# A Nanobody on DUF5076: Residue by Residue

Our target is a DUF5076 domain-containing protein from Oxalobacteraceae, and our binder is a nanobody. Structures and binding outcomes alike are computed here; nothing has been measured. Residues are counted straight along each chain as shown, not by an antibody numbering scheme.

Target sequence: MNERPIPEAALQDPNSAEMLRVWVAEGQLHCSLKVGMYRDGMGIDEEVAWGTILADAARHIAKPLQGGGSLNETESLAKLVAKFNDEVSVPSSELKGGFV

Starting nanobody: QVQLVESGGGSVQAGGSLRLSCAASGRTSSIEFVAWFRQAPGKERENVAVISLALRLAYYAESVKGRFTISRDNAKNTVYLQMNSLKPEDTAVYYCAAKPMDRRSGRSPSDYDYWGQGTQVTVSS

Structure prediction before any mutation:
Amino acid sequence: MNERPIPEAALQDPNSAEMLRVWVAEGQLHCSLKVGMYRDGMGIDEEVAWGTILADAARHIAKPLQGGGSLNETESLAKLVAKFNDEVSVPSSELKGGFV
Amino acid sequence: QVQLVESGGGSVQAGGSLRLSCAASGRTSSIEFVAWFRQAPGKERENVAVISLALRLAYYAESVKGRFTISRDNAKNTVYLQMNSLKPEDTAVYYCAAKPMDRRSGRSPSDYDYWGQGTQVTVSS
């Protein structure tokens, strides 16, 4: 099992919450998600909250240290966002996983 | 423990503005939601606004939408409530409150673990 380590800040905070896990397994993408924490509890738009969470992950991926050295962060992010929009519009796979 | 201290209350004429501050100290890394509540004389304490600290996204009660803005300052561990176009109906003691990331709704006072002592806002006609 090739699991990513828990971030130090989350280990130090006893009230931290894991919002998303994504696995490559059995030739597919599988997700485990904590949906409803904002809409059901706080009255914040769940979709907007998840848009913010996903955009943060996208920006972390696009950083030069993680996105490949030949593209700057802006170009890398633009490429990522373009692919994201294509997949949302015409997905290449079915959704796999569940909610907790 | 987390300690919350409100400031910025006072008296203002209708149509005026005030900015409230909620300064947090202690183990502030364990709170995720900060809310403003208010209590008018003879009434129950009601939620005014909530902010998610990590996402900086907000909820507002219908009675204050478009007039009030909740925001945060990471460097100062402070949450603000900017109150514009104030009305006499906004007269109340305003409290800040905080809770961690959990399944409680955050709409009820009983959902919050930490509370400030309150700051008076008086809006005269």

Let's look at how the starting design sits. The target offers a largely greasy patch: M37, Y38 and M42 in the middle, with I44, V48, A49, T52 and I53 to one side. Polar and charged residues, among them D13, N15, K34 and D40, lie around it.

In the model, the binder's CDR2 covers much of the greasy surface. L55 nestles against Y38, A49, T52 and I53, L57 against I44, V48 and A49, and V50 against M42, while Y59 rests on G43. From CDR1, F33 reaches Y38 and M42. CDR3 adds M101 against M19, M37 and Y38, P100 against N15, and S105, which touches G41 and pairs backbone to backbone with M42. This is our first baseline.

## S52Y/S105I

The S52Y/S105I variant is predicted to bind the target far worse, so the baseline stays. In the baseline, S52 in CDR2 only grazes target Y38 and I44, while S105 in CDR3 sits on G41 and its backbone bonds to that of M42. The variant gives no pose reliable enough to read. Both mutations put a bulky side chain where a small serine sat, so crowding is a plausible reason, but the pair can't be split.

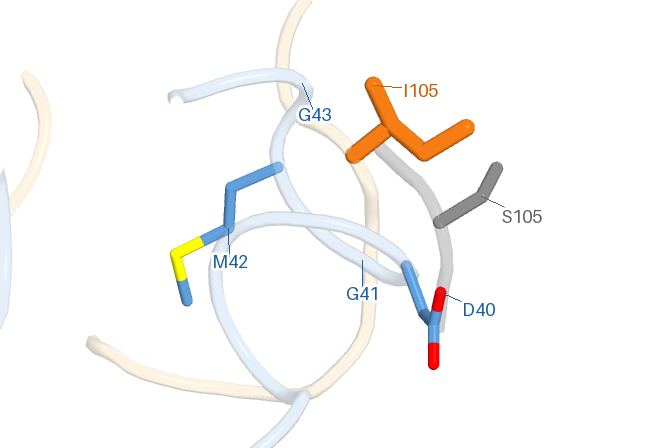
Close-up of S105I, with the old side chain in gray, the new one in orange, and target residues D40, G41, M42 and G43 in blue. Dashes in these pictures mark polar contacts in a single prediction; the text goes by what most predictions agree on, which may be fewer bonds.

## Y59I

Predicted engagement of the target by the Y59I variant wanes, and the baseline is kept. Y59, in CDR2, lies against target G43. Isoleucine is greasy but has neither the ring nor the hydroxyl, and one of those may matter here. The variant's own contacts can't be modelled with confidence.

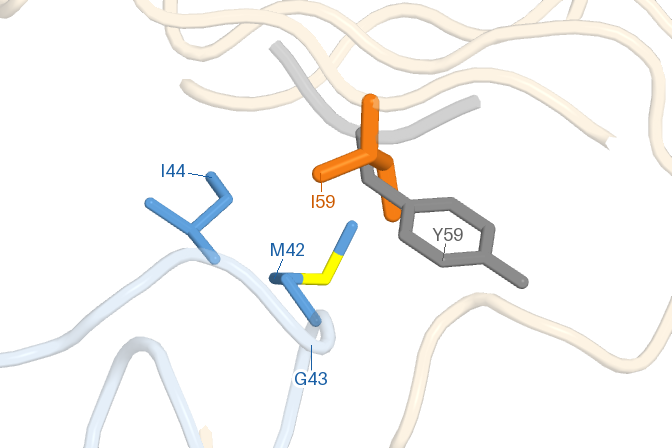
Close-up of Y59I beside target residues M42, G43 and I44.

## S29R/P100R

The binder bearing S29R/P100R is predicted to perform about like the baseline, which we keep. S29, in CDR1, has only a faint contact with target D13; R29 hydrogen-bonds to Q12 instead. In CDR3, R100 rests on N15 just as P100 does. The extra polar contact seems to add little to the predicted binding.

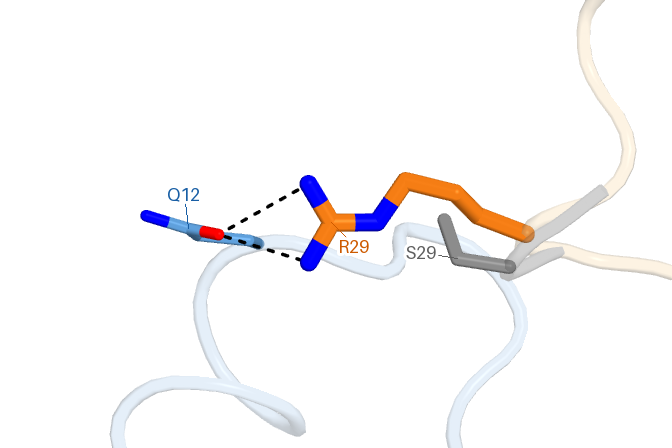
Close-up of S29R beside target residue Q12.

## R103F

The R103F variant shows no real gain or loss in predicted binding, and the baseline stays. R103, in CDR3, brushes target K34, while F103 brushes M37. One weak contact replaces another, which probably explains the flat result.

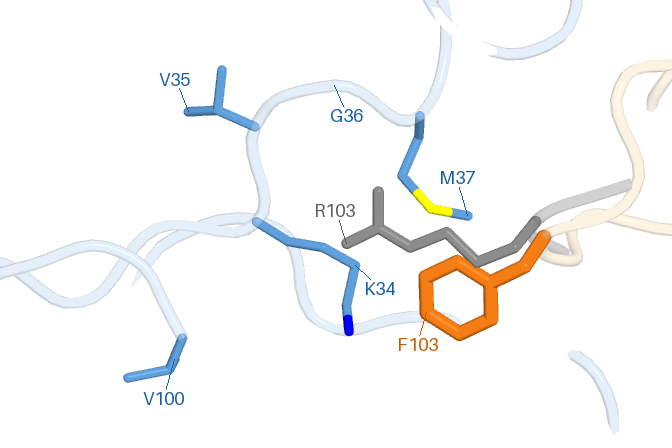
Close-up of R103F beside target residues K34, V35, G36, M37 and V100.

## F33L/Y112E

Predicted engagement by the F33L/Y112E variant wanes, so the baseline holds. F33 lays an aromatic ring against target Y38 and M42, and Y112, in CDR3, lightly touches M42. Leucine keeps the grease but loses the ring, while glutamate brings a negative charge close to a greasy methionine. Either could hurt, and with no dependable pose for the variant, we can't say which does.

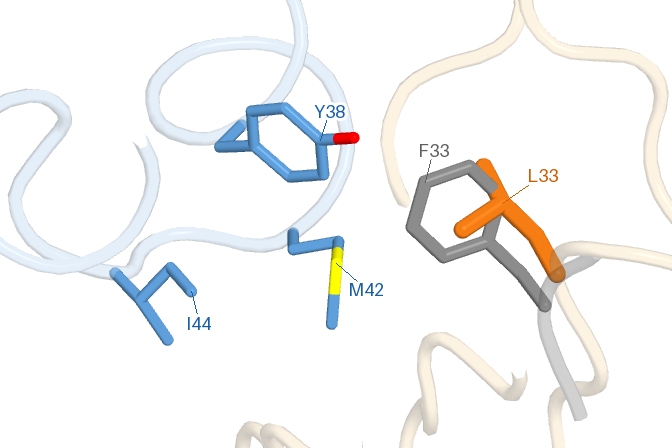
Close-up of F33L beside target residues Y38, M42 and I44.

## F33Y/Y59T

The binder bearing F33Y/Y59T is predicted to perform on a par with the baseline, which is retained. Y33 still sits on target M42 but gives up Y38. T59 keeps G43, adds I44, and its side chain hydrogen-bonds to the backbone of M42. Threonine, like tyrosine and unlike the isoleucine of step two, carries a hydroxyl, so a polar group at 59 may be what counts.

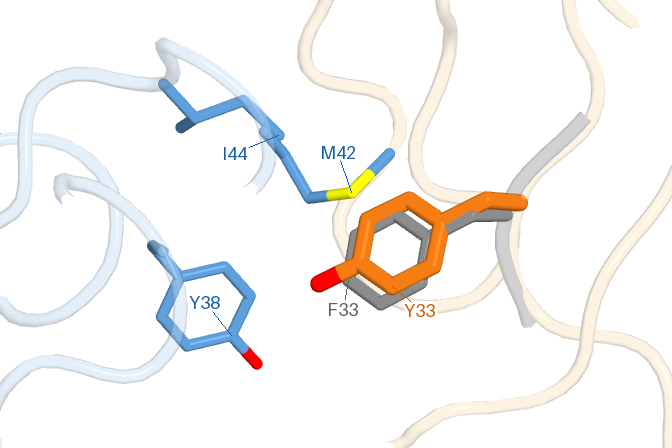
Close-up of F33Y beside target residues Y38, M42 and I44.

## L57I

The L57I variant is predicted to bind about as well as the baseline, and we don't carry it forward. L57 fills in against target I44, V48 and A49, and I57 meets the same three. The two side chains are equal in size and greasiness, so this greasy wall likely accepts either.

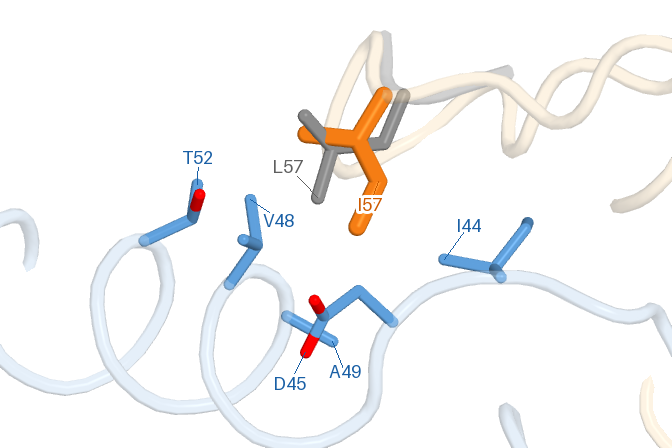
Close-up of L57I beside target residues I44, D45, V48, A49 and T52.

## D102S

Predicted engagement of the target by the D102S variant intensifies by a large margin, and this design becomes the new baseline. The residue itself, in CDR3, hardly changes its contacts: aspartate and serine both just graze target M37. Nearby, G106 now pairs backbone to backbone with G41, while S105 loses its backbone bond to M42 and most of its contact with G41. One likely reason for the gain is that a small, neutral serine is easier to place beside a greasy methionine than a charged aspartate.

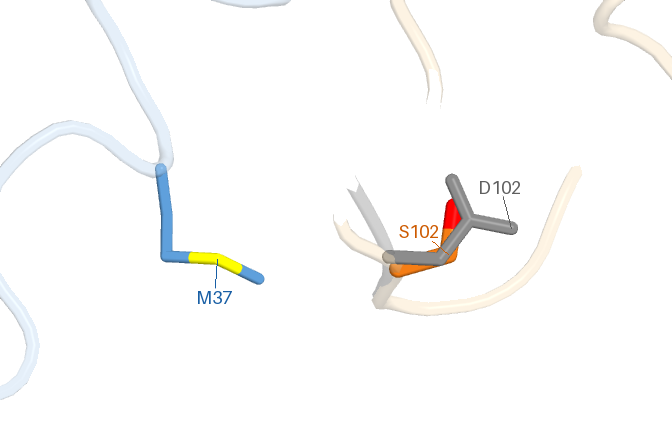
Close-up of D102S beside target residue M37.

## S30F/L57M

The binder bearing S30F/L57M is predicted to underperform the new baseline, which stays. In CDR1, S30 touches target N15; F30 spreads over Q12, D13 and P14 instead. M57 holds the same I44, V48 and A49 as leucine. M101 picks up A17, but R103 lets go of M37. A large greasy ring among partly polar neighbours may be a poor trade, though the two mutations aren't separated.

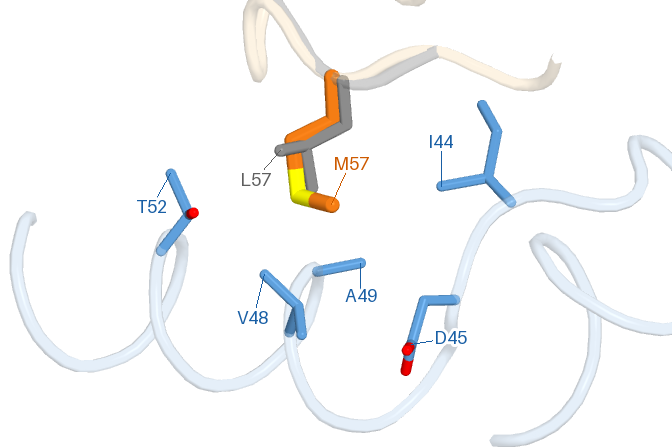
Close-up of L57M beside target residues I44, D45, V48, A49 and T52.

## F33N/S105Y

The F33N/S105Y variant is predicted to bind the target far worse, and the baseline remains. N33 still reaches target M42 but loses Y38. At 105, the serine's slight touch on G41 gives way to a tyrosine lying on D40. Replacing an aromatic ring with a small polar amide should weaken a greasy contact, but the bulky Y105 may share the blame.

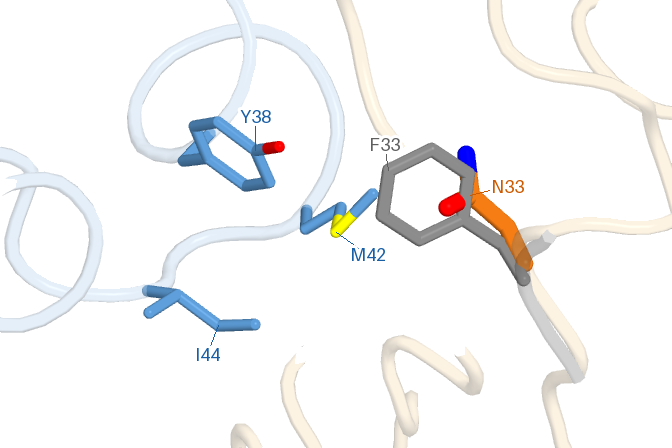
Close-up of F33N beside target residues Y38, M42 and I44.

## S52A/S102D

Predicted engagement by the S52A/S102D variant wanes sharply, so the baseline stands. A52 still rests on target Y38, as S52 does, and D102 grazes M37, as S102 does. The contacts therefore don't explain the drop. S102D does undo the single change that gave the large predicted gain, so the returning charge is a natural suspect; what S52A contributes stays unknown.

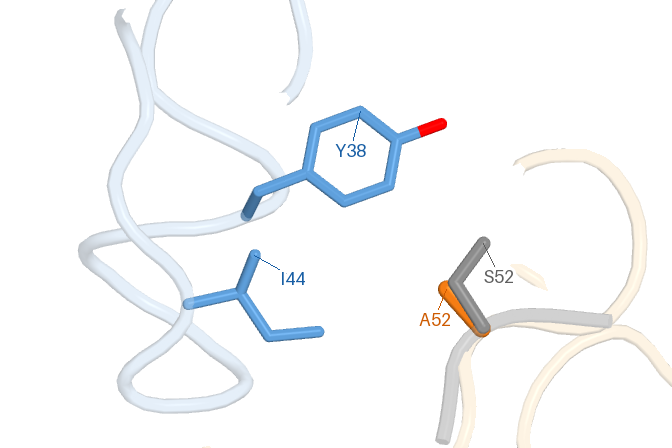
Close-up of S52A beside target residues Y38 and I44.

## L55M

The binder bearing L55M is predicted to underperform the baseline, which is kept. L55, in CDR2, touches target Y38, A49, T52 and I53; M55 keeps all but A49. Methionine's longer, more flexible chain probably fills this spot less snugly than leucine.

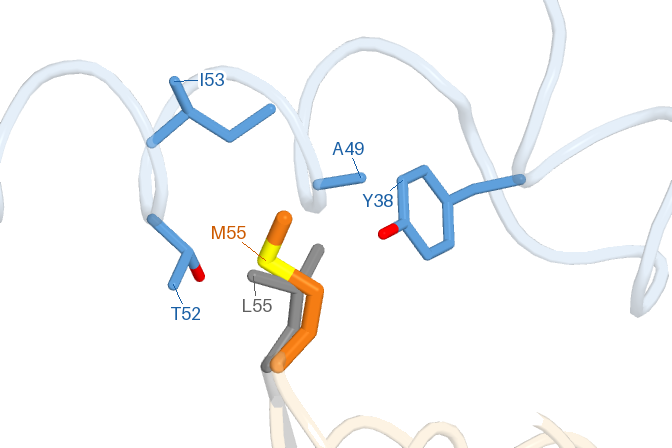
Close-up of L55M beside target residues Y38, A49, T52 and I53.

## S52N/K99S

The S52N/K99S variant is predicted to bind far worse, and the baseline stays. S52 sits on target Y38, while K99, in CDR3, has no lasting contact with the target. The variant yields no trustworthy pose. Asparagine is larger than serine and may crowd Y38, but losing K99 could matter too.

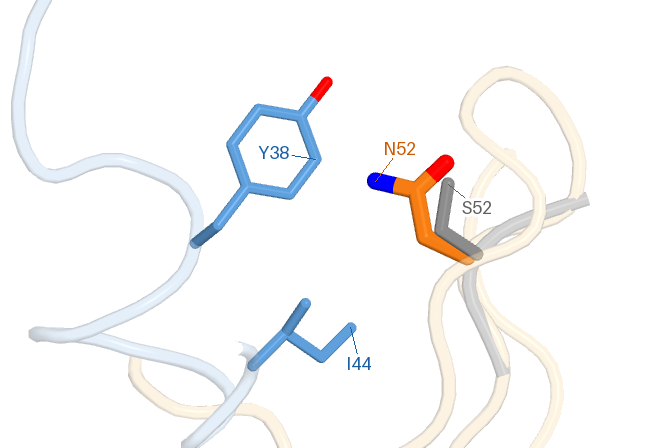
S52N laid onto the earlier design's pose, beside target residues Y38 and I44.

## S29T/D111N

Predicted engagement of the target by the S29T/D111N variant intensifies, and the pair becomes the new baseline. T29, in CDR1, gains only a faint touch on target D13, and position 111, in CDR3, meets nothing on the target before or after. Elsewhere, R103 now lies against D40, an arginine beside an acid, which may help. Nothing here tells us which mutation deserves the credit.

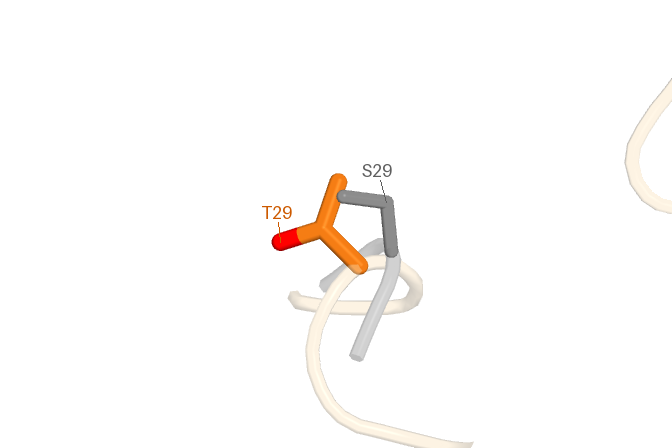
Close-up of S29T, with no target residue close enough to be drawn.

## S30I

The binder bearing S30I is predicted to perform much like the baseline, which is retained. S30 grazes target D13 and N15. I30 settles on P14, and its backbone hydrogen-bonds to N15. These gains at the edge of the site appear too small to shift the prediction.

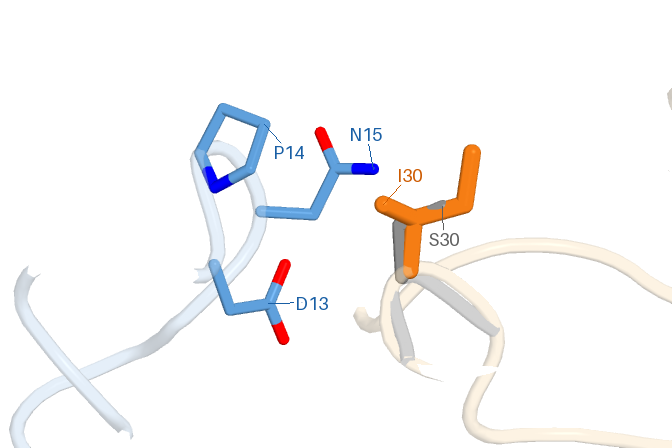
Close-up of S30I beside target residues D13, P14 and N15.

## E32K

The E32K variant is predicted to bind the target far worse, so the baseline holds. E32, in CDR1, only grazes target Y38, whereas K32 forms a salt bridge with D13. K99 also gains M42. Against that, F33 loses G41, and S52 loses both Y38 and M42. The new charge pair apparently doesn't repay the contacts lost in the middle of the site.

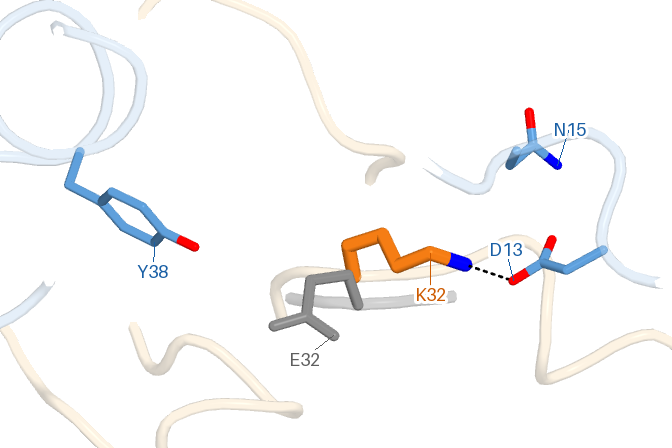
Close-up of E32K beside target residues D13, N15 and Y38.

## Where we end up

The best design is the start plus D102S, S29T and D111N, and it is predicted to bind far better than the start. Its interface is modelled with moderate confidence.

Final nanobody: QVQLVESGGGSVQAGGSLRLSCAASGRTTSIEFVAWFRQAPGKERENVAVISLALRLAYYAESVKGRFTISRDNAKNTVYLQMNSLKPEDTAVYYCAAKPMSRRSGRSPSNYDYWGQGTQVTVSS

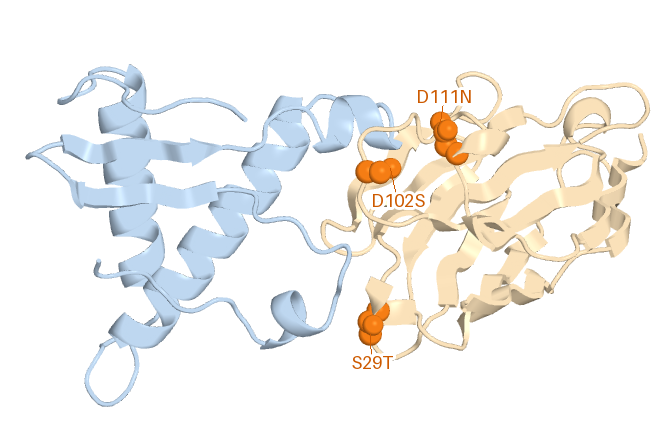
The whole final complex, target in pale blue and binder in pale orange, with the side chains that differ from the start as orange spheres.

## What this target wants from a binder

The predictions favor a greasy core with small, well-chosen neighbours. Position 33 looks best with an aromatic ring facing target M42: tyrosine is tolerated, while leucine and asparagine fare worse, each alongside a second mutation. Position 55 favors leucine over methionine. Position 57 takes leucine or isoleucine; methionine is in doubt, tested only beside S30F. At 59, tyrosine does well and threonine looks acceptable, while isoleucine does not.

The clearest lesson is at 102, where neutral serine is strongly preferred to aspartate beside M37. Serine also looks worth keeping at 52 and 105, since every variant there does far worse, though always in a pair.

Charge needs care. In the final model, R103 forms a salt bridge with target D40 and hydrogen-bonds to the backbone of V35, and K99 hydrogen-bonds to the backbone of G41. Yet E32K makes its own salt bridge and still loses badly, so avoid buying a charge pair at the core's expense. Around 29 and 30, at the edge, several changes make little difference, and the benefit of S29T can't be told apart from that of D111N.

V50 and M101 also carry greasy contacts, with M42 and with M19, M37 and Y38, but neither has been varied, so their best side chains remain an open question.